Substitutions in a nanobody against a nucleotidyltransferase domain

The target was a nucleotidyltransferase domain-containing protein from Thermodesulfobacteriota: MGLPEDLRRQLEAYFAEKEGVRRVILFGSRATSQATCRSDVDLLIVIDEKLPYLERLEKFCDLLLKFPTFEWDLLVWTEEELSKGKDRPFMREILKEGQVIYEREEKS

The starting binder was a nanobody (VHH): QVQLVESGGGLVQPGGSLRLSCAASGFTVSSYAMAWFRQAPGKEREGVSWLNILTGTTTYVDSVKDRFTISRHNANNTVYLQMNMLKPEDTAIYYCAAGGGLRASGIEDFYLYWGQGTQVTVSS

The predicted pose of the binder on its target:
Amino acid sequence: MGLPEDLRRQLEAYFAEKEGVRRVILFGSRATSQATCRSDVDLLIVIDEKLPYLERLEKFCDLLLKFPTFEWDLLVWTEEELSKGKDRPFMREILKEGQVIYEREEKS
Amino acid sequence: QVQLVESGGGLVQPGGSLRLSCAASGFTVSSYAMAWFRQAPGKEREGVSWLNILTGTTTYVDSVKDRFTISRHNANNTVYLQMNMLKPEDTAIYYCAAGGGLRASGIEDFYLYWGQGTQVTVSS
């Protein structure tokens, strides 16, 4: 089920322009077949940099302004924090059942 | 640097009241999801009450509804938990938690910052 197709494309472009975003995972009801148009958009945003938490929120708060018709719930974690928290019950569910909606290309 | 410091715990008789305080530094409490959790001896830590950062809406676990009140006071950058009609089952270490998302929840996995906890003991 997931997101409206135009919103998905807009989010991909939005996150591609944000520096330091590793990947974004949709979770909650929109990541399952249970979503409605009134469901929250729940995102786990994984970043490279160890930013103070206030700076993380400031980095993404414009999402709410650009897409005001949606209700957003944003978790912004570093790769390191995700690694430490991945075994927490709810985080395991997000990582198991969530949909990756953006992932940065790696060059190697 | 973000810091949360709880205070106000103690020993109280059943039916009594306590007010817990969570003093925050390094951020503004009006700008973060804020929550109280508790952990009773031998039990998992559980959400007690939480504040939505966007709306200010308060939520309570059923076992404390109508007895506990969460509030925030922006002028002193502090969140409170007023606990009335205390019962022995309310005996726990109470923790203040912040961050992790724009919206508050009772799921501890979402909170990045935690205080050290304050003991509340309800005993006759």
């Amino acid at each position: 089920m997931g997101l409206p197709e135009d919103l998905r494309r807009q989010l991909e472009a939005y996150f591609a322009e944000k520096e330091g975003v590793r990947r974004v995972i949709l979770f909650g009801s929109r990541a399952t077949s249970q979503a409605t148009c009134r469901s929250d958009v729940d995102l786990l945003i994984v970043i490279d940099e160890k930013l103070p938490y206030l700076e993380r929120l400031e980095k993404f708060c414009d999402l709410l302004l650009k897409f005001p018709t949606f209700e957003w719930d944003l978790l912004v974690w570093t790769e390191e924090e995700l690694s430490k928290g991945k075994d927490r019950p709810f985080m395991r569910e997000i990582l198991k059942e969530g949909q990756v909606i953006y992932e940065r290309e790696e060059k190697s | 640097q973000v810091q949360l410091v709880e205070s106000g715990g103690g020993l109280v008789q059943p039916g009594g009241s306590l007010r817990l305080s969570c003093a925050a530094s390094g951020f503004t409490v009006s700008s973060y999801a804020m929550a109280w959790f508790r952990q009773a001896p031998g039990k998992e830590r559980e959400g007690v009450s939480w504040l939505n950062i966007l709306t200010g809406t308060t939520t309570y676990v059923d076992s404390v509804k109508d007895r506990f009140t969460i509030s925030r006071h922006n002028a002193n950058n502090t969140v409170y938990l007023q606990m009335n009609m205390l019962k022995p089952e309310d005996t726990a270490i109470y923790y203040c938690a912040a961050g992790g998302g724009l919206r508050a929840s009772g799921i501890e996995d979402f909170y990045l910052y935690w205080g050290q906890g304050t003991q509340v003991t309800v005993s006759s």

The site spanned the target's helical Tyr53 and Phe90, a strand carrying Asp73, Leu74 and Leu75, and the loop residues Asp40 and Arg88. The nanobody reached it mainly through CDR3, its third binding loop. Residues are numbered sequentially along each chain, without an antibody numbering scheme.

All structures and binding effects here were computed and would need experimental confirmation. Each trial modified the best design so far, called the reference, and only improvements were carried forward.

Trial 1. The predicted consequence of changing the binder's Val29 to Phe, Gly100 to Pro and Phe110 to Leu was weakened binding. Val29, in CDR1, had no steady contact. In CDR3, Gly100 had hydrogen-bonded through its backbone to target Tyr53, and Phe110 had packed against target Leu75 and Phe90. Proline restricts the backbone and leucine offers less surface than phenylalanine, but the variant could not be placed reliably and no single substitution could be blamed.

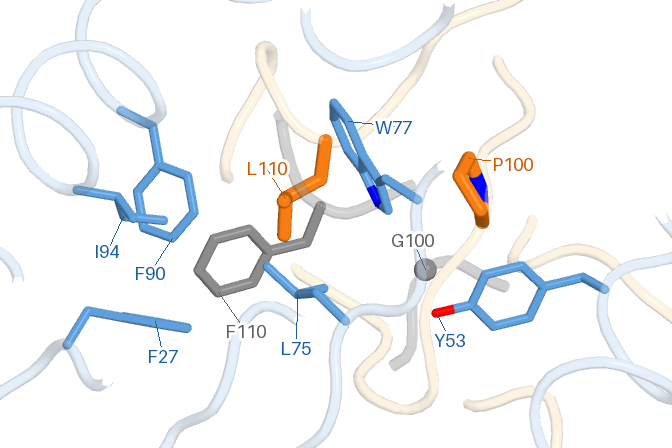
Phe110 to Leu and Gly100 to Pro near target Tyr53, Leu75 and Phe90, with old side chains gray, new ones orange and target residues blue. Throughout, dashed lines are the polar contacts of just the one model drawn; the text counts only contacts that most of the models share.

Trial 2. With the binder's Asp109 changed to Ser, predicted binding was weaker than for the reference. This CDR3 aspartate had rested against target Arg88 and Phe90, bonding to Arg88 through its own backbone and to the backbone of Phe90 through its side chain. Serine gave no dependable pose, perhaps because a short, neutral hydroxyl substitutes poorly for a carboxylate.

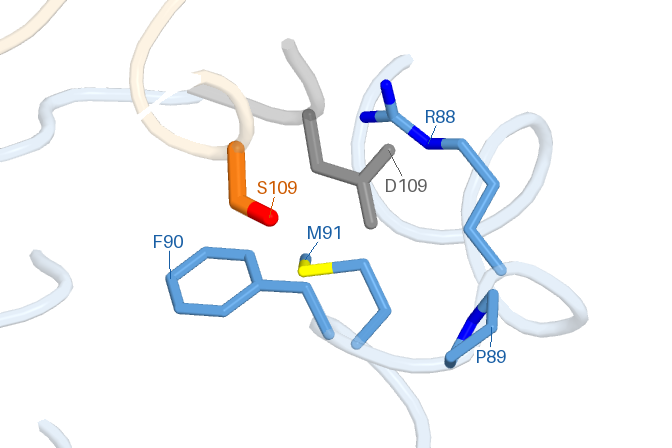
Asp109 to Ser beside target Arg88, Pro89, Phe90 and Met91.

Trial 3. Changing Gly99 to Ser, Arg103 to Asn and Tyr113 to Arg, all in CDR3, left the binder's modelled hold looser. Gly99 had only grazed target Tyr53, and Tyr113 had no lasting contact, whereas Arg103 had formed salt bridges with target Asp40 and Glu71. The variant's position was uncertain. Losing a positive charge beside acidic residues was a plausible cause, though it was not tested separately.

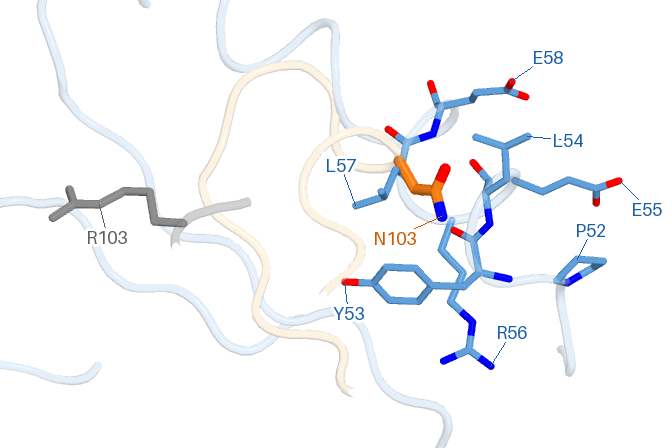
Arg103 to Asn, with the variant laid onto the earlier design's pose and target residues Pro52 through Glu58 drawn.

Trial 4. With the binder's Ile107 changed to Pro, the predicted grip was tighter than before. Isoleucine had packed against target Phe90, which proline only brushed. Elsewhere, binder Ser31 gained a backbone hydrogen bond with target Tyr53, and binder Ile53 began packing against that tyrosine. Proline may have stiffened CDR3 in a shape that seated the other loops better. This variant became the reference.

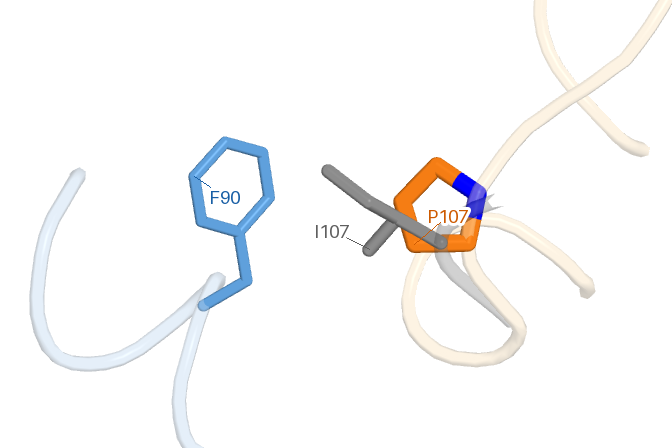
Ile107 to Pro beside target Phe90.

Trial 5. Computed binding after changing the binder's Ser31 to Pro was much weaker. This CDR1 serine had made backbone-to-backbone hydrogen bonds with target Tyr53 and Leu54, and no trustworthy pose emerged after its replacement. Proline lacks an amide hydrogen and limits backbone angles, either of which could have disturbed that pairing.

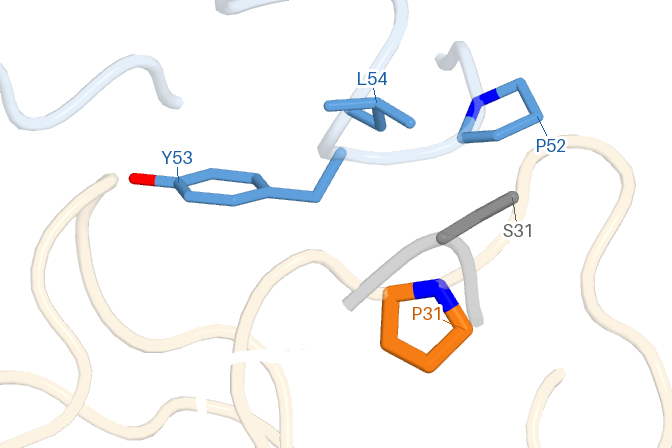
Ser31 to Pro near target Pro52, Tyr53 and Leu54, with the variant laid onto the earlier design's pose.

Trial 6. The estimated effect of the binder's Ser31 to Ile on binding was strongly unfavorable. The serine's backbone bonds to target Tyr53 and Leu54 again gave way to an unresolved interface. Isoleucine retains its amide hydrogen, so a missing donor could not explain both results. Its bulky, branched side chain may have hindered the close approach of the backbones.

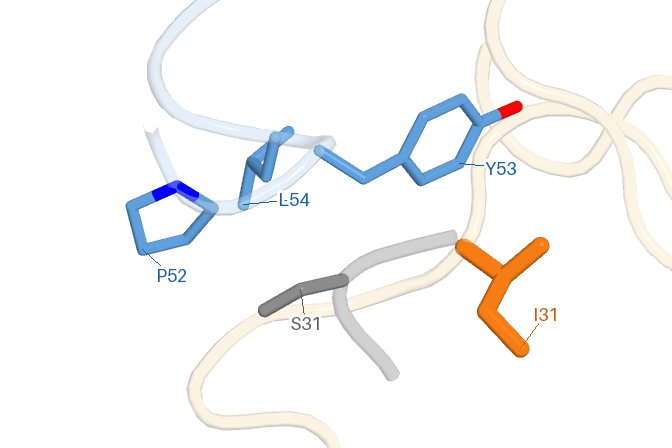
Ser31 to Ile near target Pro52, Tyr53 and Leu54.

Trial 7. Changing the binder's Tyr32 to Phe, Asp109 to Glu and Phe110 to Leu greatly weakened predicted binding. Tyr32, in CDR1, had lain against target Pro52 and Tyr53, Asp109 had bonded to target Arg88 and Phe90, and Phe110 had nestled among target Phe27, Leu75, Phe90 and Met91. The variant had no reliable placement. Each change looked conservative, but together they removed a hydroxyl, lengthened an acid and gave up an aromatic ring.

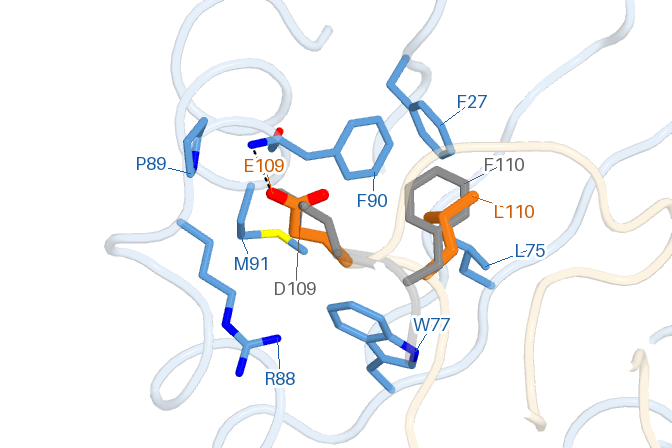
Phe110 to Leu and Asp109 to Glu near target Phe27, Leu75, Arg88, Phe90 and Met91.

Trial 8. With the binder's Ile53 changed to Thr, binding was expected to be weaker than for the reference. This CDR2 isoleucine had packed against target Tyr53, Leu54 and Leu57. Threonine, which left the pose in doubt, is similarly branched but smaller and polar, and probably suited this greasy helical surface less well.

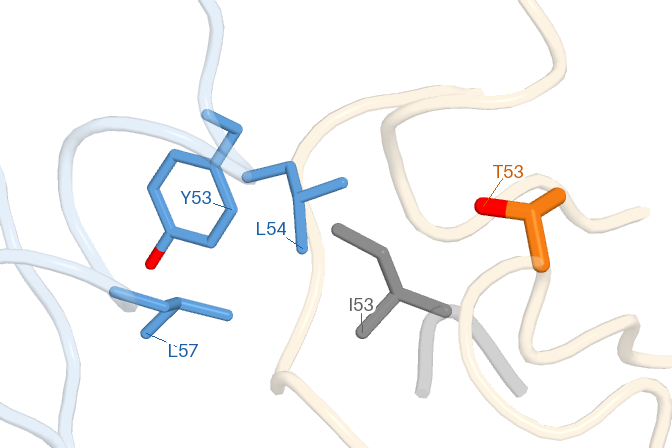
Ile53 to Thr near target Tyr53, Leu54 and Leu57, with the variant laid onto the earlier design's pose.

Trial 9. Tyr32 to Phe alone left the binder's predicted hold looser. The tyrosine had packed against target Pro52 and Tyr53, and the variant could not be positioned with confidence. No hydrogen bond had been seen for the deleted hydroxyl, so the contacts did not explain the loss. It was smaller than in trial 7, suggesting that one or both CDR3 substitutions had added to the cost there.

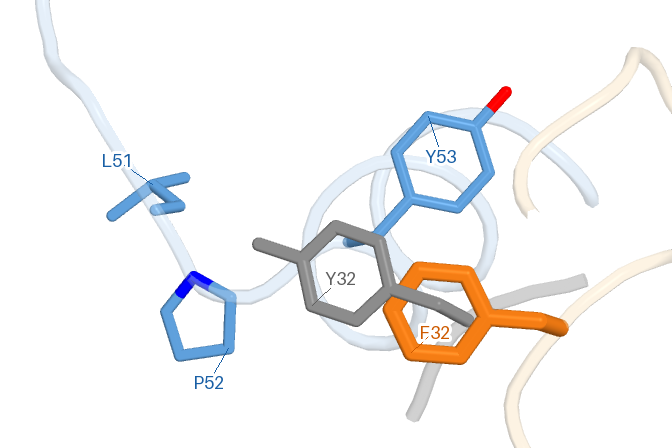
Tyr32 to Phe beside target Leu51, Pro52 and Tyr53.

Trial 10. With the binder's Phe110 changed to Tyr, the modelled grip was about as tight as before. The ring still met target Phe27, Leu75 and Phe90 and gained a hydrogen bond to target Asp73, but no longer packed against Met91. Binder Asp109 also lost its bond to the backbone of target Phe90, and binder Tyr111 its bond to target Arg88. Gains and losses apparently cancelled, and the reference kept phenylalanine.

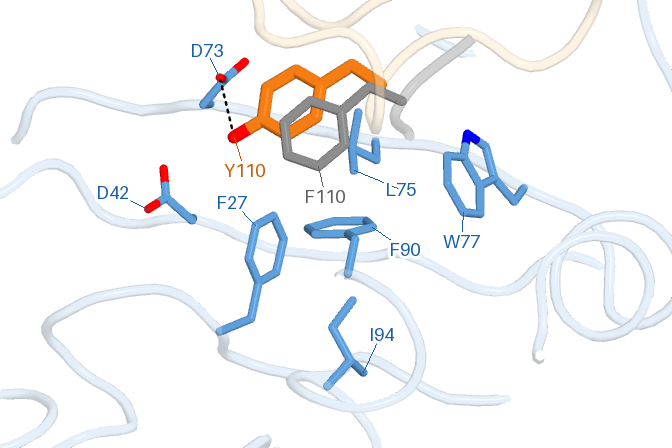
Phe110 to Tyr among target Phe27, Asp73, Leu75 and Phe90.

Trial 11. Predicted binding after changing the binder's Gly99 to Ala was far weaker. The glycine had made only glancing contact with target Tyr53, yet adding a methyl group left no credible pose. CDR3 may have needed backbone angles or tight clearance that only glycine allows, which would also fit the serine variant in trial 3.

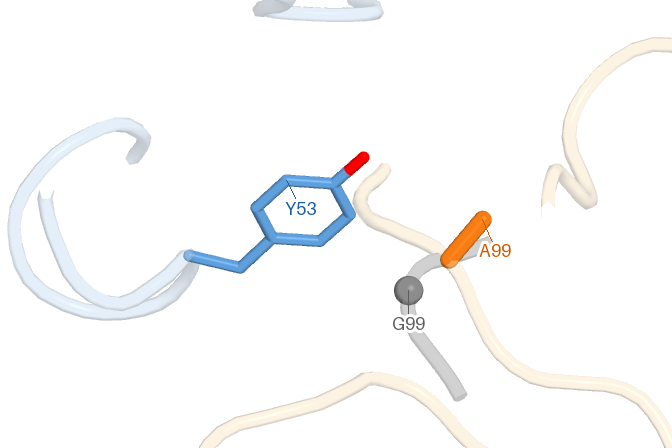
Gly99 to Ala beside target Tyr53.

Trial 12. The computed effect of the binder's Asp109 to Ile on binding was unfavorable. Aspartate had packed and hydrogen-bonded at target Arg88 and Phe90, while isoleucine, whose side chain cannot hydrogen-bond, produced no clear interface. Together with the serine and glutamate variants, this suggested that both the carboxylate and its reach mattered.

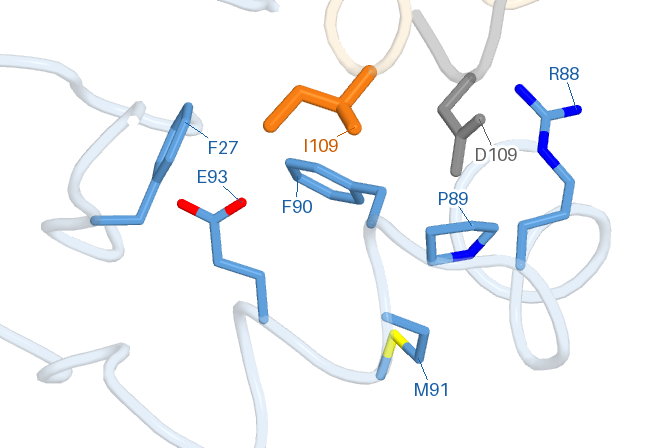
Asp109 to Ile near target Arg88, Pro89, Phe90 and Met91.

Trial 13. The predicted consequence of changing the binder's Gly106 to Asp was strengthened binding. This CDR3 glycine had no steady contact, and the new aspartate sat close to target Asp73, where like charges should repel. The contacts therefore did not explain the gain, although replacing glycine may have steadied the loop. The substitution was carried forward.

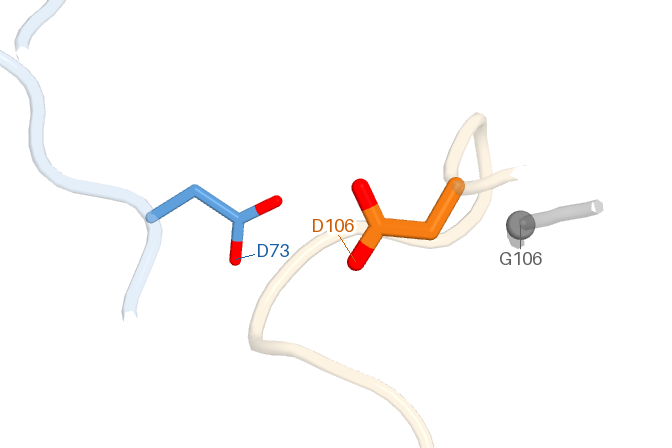
Gly106 to Asp near target Asp73.

Trial 14. With the binder's Ser31 to Asp, Ala33 to Thr and Leu102 to Met in place, predicted binding was stronger than for the reference. Asp31 kept the backbone bond to target Leu54, lost the one to Tyr53 and packed against Pro52. Position 33 had no steady contact before or after. In CDR3, Leu102 had packed against target Leu57 and Leu74 and bonded to Asp73 through its backbone, whereas the more flexible Met102 lay along Asp73 and Leu74. Binder Leu54 now reached target Leu57, and binder Asp109 gained a bond to the backbone of target Met91. Credit could not be divided among the substitutions, and all three entered the reference.

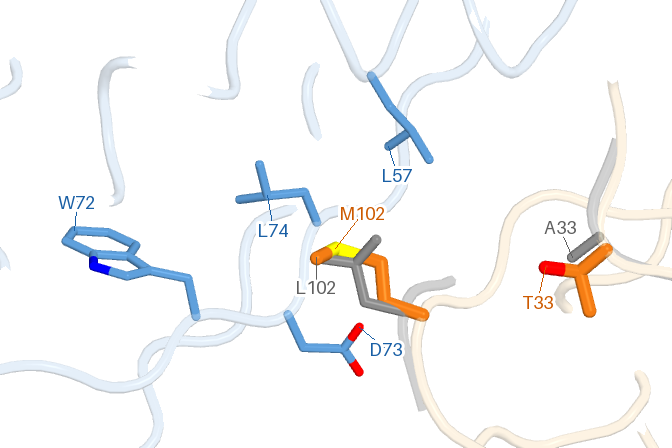
Leu102 to Met and Ala33 to Thr, with target Leu57, Trp72, Asp73 and Leu74.

Trial 15. Arg103 to Lys left the binder's modelled hold tighter. Both residues formed a salt bridge with target Asp40 and packed against target Asp73, but only arginine also packed against Asp40. The slimmer lysine may have supplied the charge with less crowding, though the contacts showed no clear advantage. Lysine was kept.

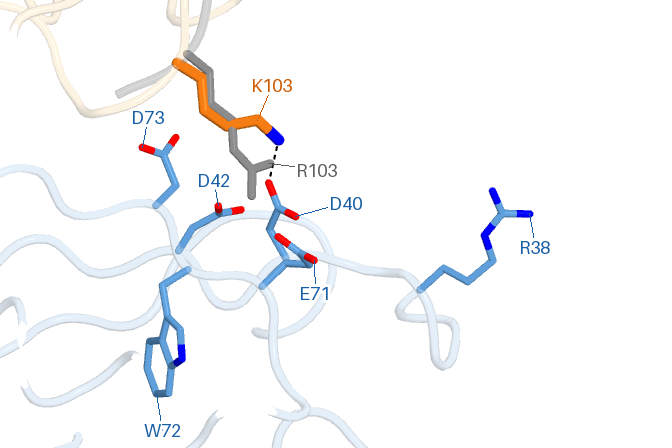
Arg103 to Lys near target Asp40, Asp42, Glu71 and Asp73.

Trial 16. With the binder's Asp31 changed to Ser, Tyr32 to Met and Lys103 to Arg, the predicted grip was much looser than before. Ser31 only skimmed target Tyr53 and Leu54, without the aspartate's packing on Pro52 or backbone bond to Leu54. Met32 still met target Tyr53, but with no aromatic ring. Arg103 kept the salt bridge to target Asp40 and added one to Asp42, which evidently did not compensate. Trial 15 had already favored lysine, and the poorer CDR1 contact probably contributed too.

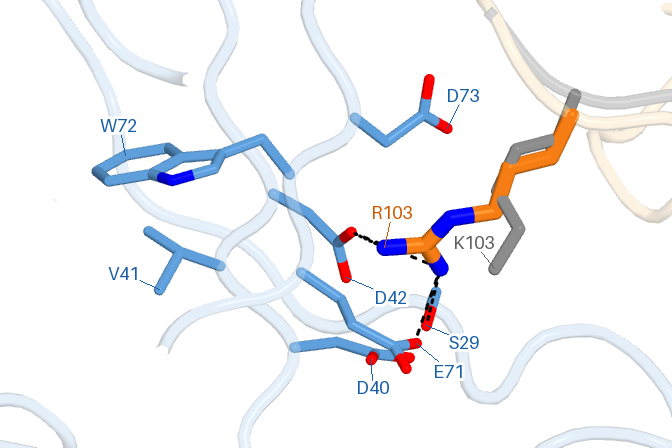
Lys103 to Arg near target Asp40, Asp42, Glu71 and Asp73.

Trial 17. Computed binding after changing the binder's Gly101 to Tyr, Pro107 to Leu and Asp109 to Gln was far weaker. Gly101 had lightly touched target Tyr53, Asp73, Leu74 and Leu75, Pro107 had rested on target Phe90, and Asp109 had bonded to target Arg88 and Phe90. No convincing pose remained. Crowding by tyrosine, a slacker CDR3 and the lost carboxylate were all possible causes.

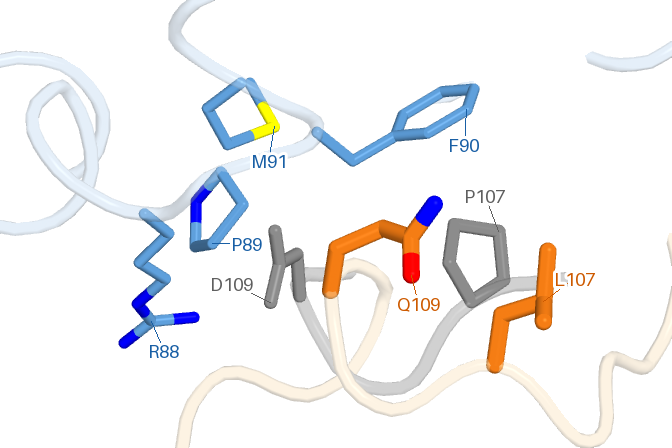
Asp109 to Gln and Pro107 to Leu near target Arg88 and Phe90, with the variant laid onto the earlier design's pose.

Trial 18. The estimated effect of the binder's Ser30 to Thr on binding was unfavorable. Both residues sat at the edge of the interface in CDR1, just brushing target Leu54, so the contacts offered no explanation. Serine was retained.

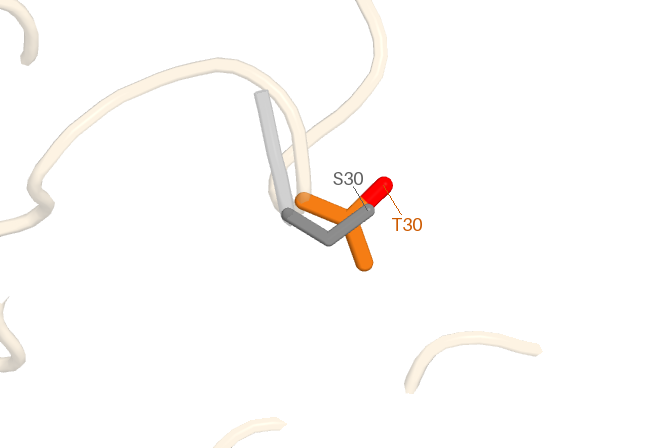
Ser30 to Thr, with no target residue close enough to be drawn.

The best design overall came from trial 15 and carried Asp31, Thr33, Met102, Lys103, Asp106 and Pro107. It was predicted to bind far better than the starting nanobody, with moderate confidence in the modelled interface.

Its sequence was: QVQLVESGGGLVQPGGSLRLSCAASGFTVSDYTMAWFRQAPGKEREGVSWLNILTGTTTYVDSVKDRFTISRHNANNTVYLQMNMLKPEDTAIYYCAAGGGMKASDPEDFYLYWGQGTQVTVSS

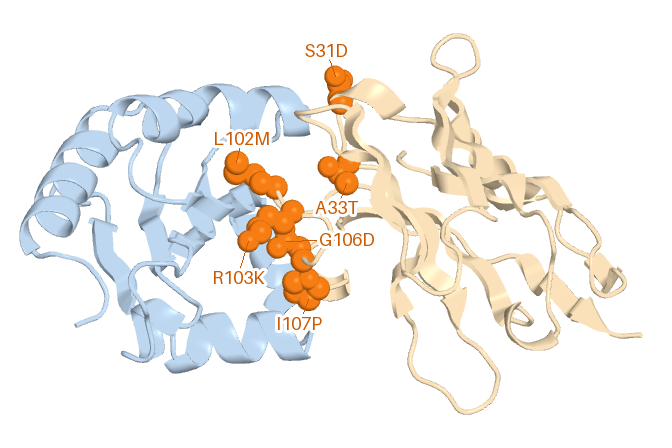
The whole final complex, with the target pale blue, the binder pale orange and side chains that differ from the start as orange spheres.

Against this target, the predictions favored an interface carried by CDR3. That meant an aromatic ring at binder position 110 among target Phe27, Leu75, Phe90, Met91 and Ile94, and aspartate at 109 beside target Arg88 and Phe90. A positive side chain at 103, preferably lysine, paired with target Asp40, while hydrophobic Met102 lay along the target's strand. Gly99, Pro107 and Asp106 were also preferred, possibly for loop shape.

Around the target's Tyr53 helix, the predictions favored tyrosine at binder position 32, a hydrophobic residue at 53 and a small polar residue at 31 that allowed backbone pairing, with Gly100 and Leu112 also contacting target Tyr53. They argued against proline or isoleucine at 31, threonine at 30 or 53, removing the hydroxyl at 32, enlarging Gly99 and replacing Asp109. An added hydrogen bond or salt bridge did not by itself ensure better predicted binding when other contacts were lost.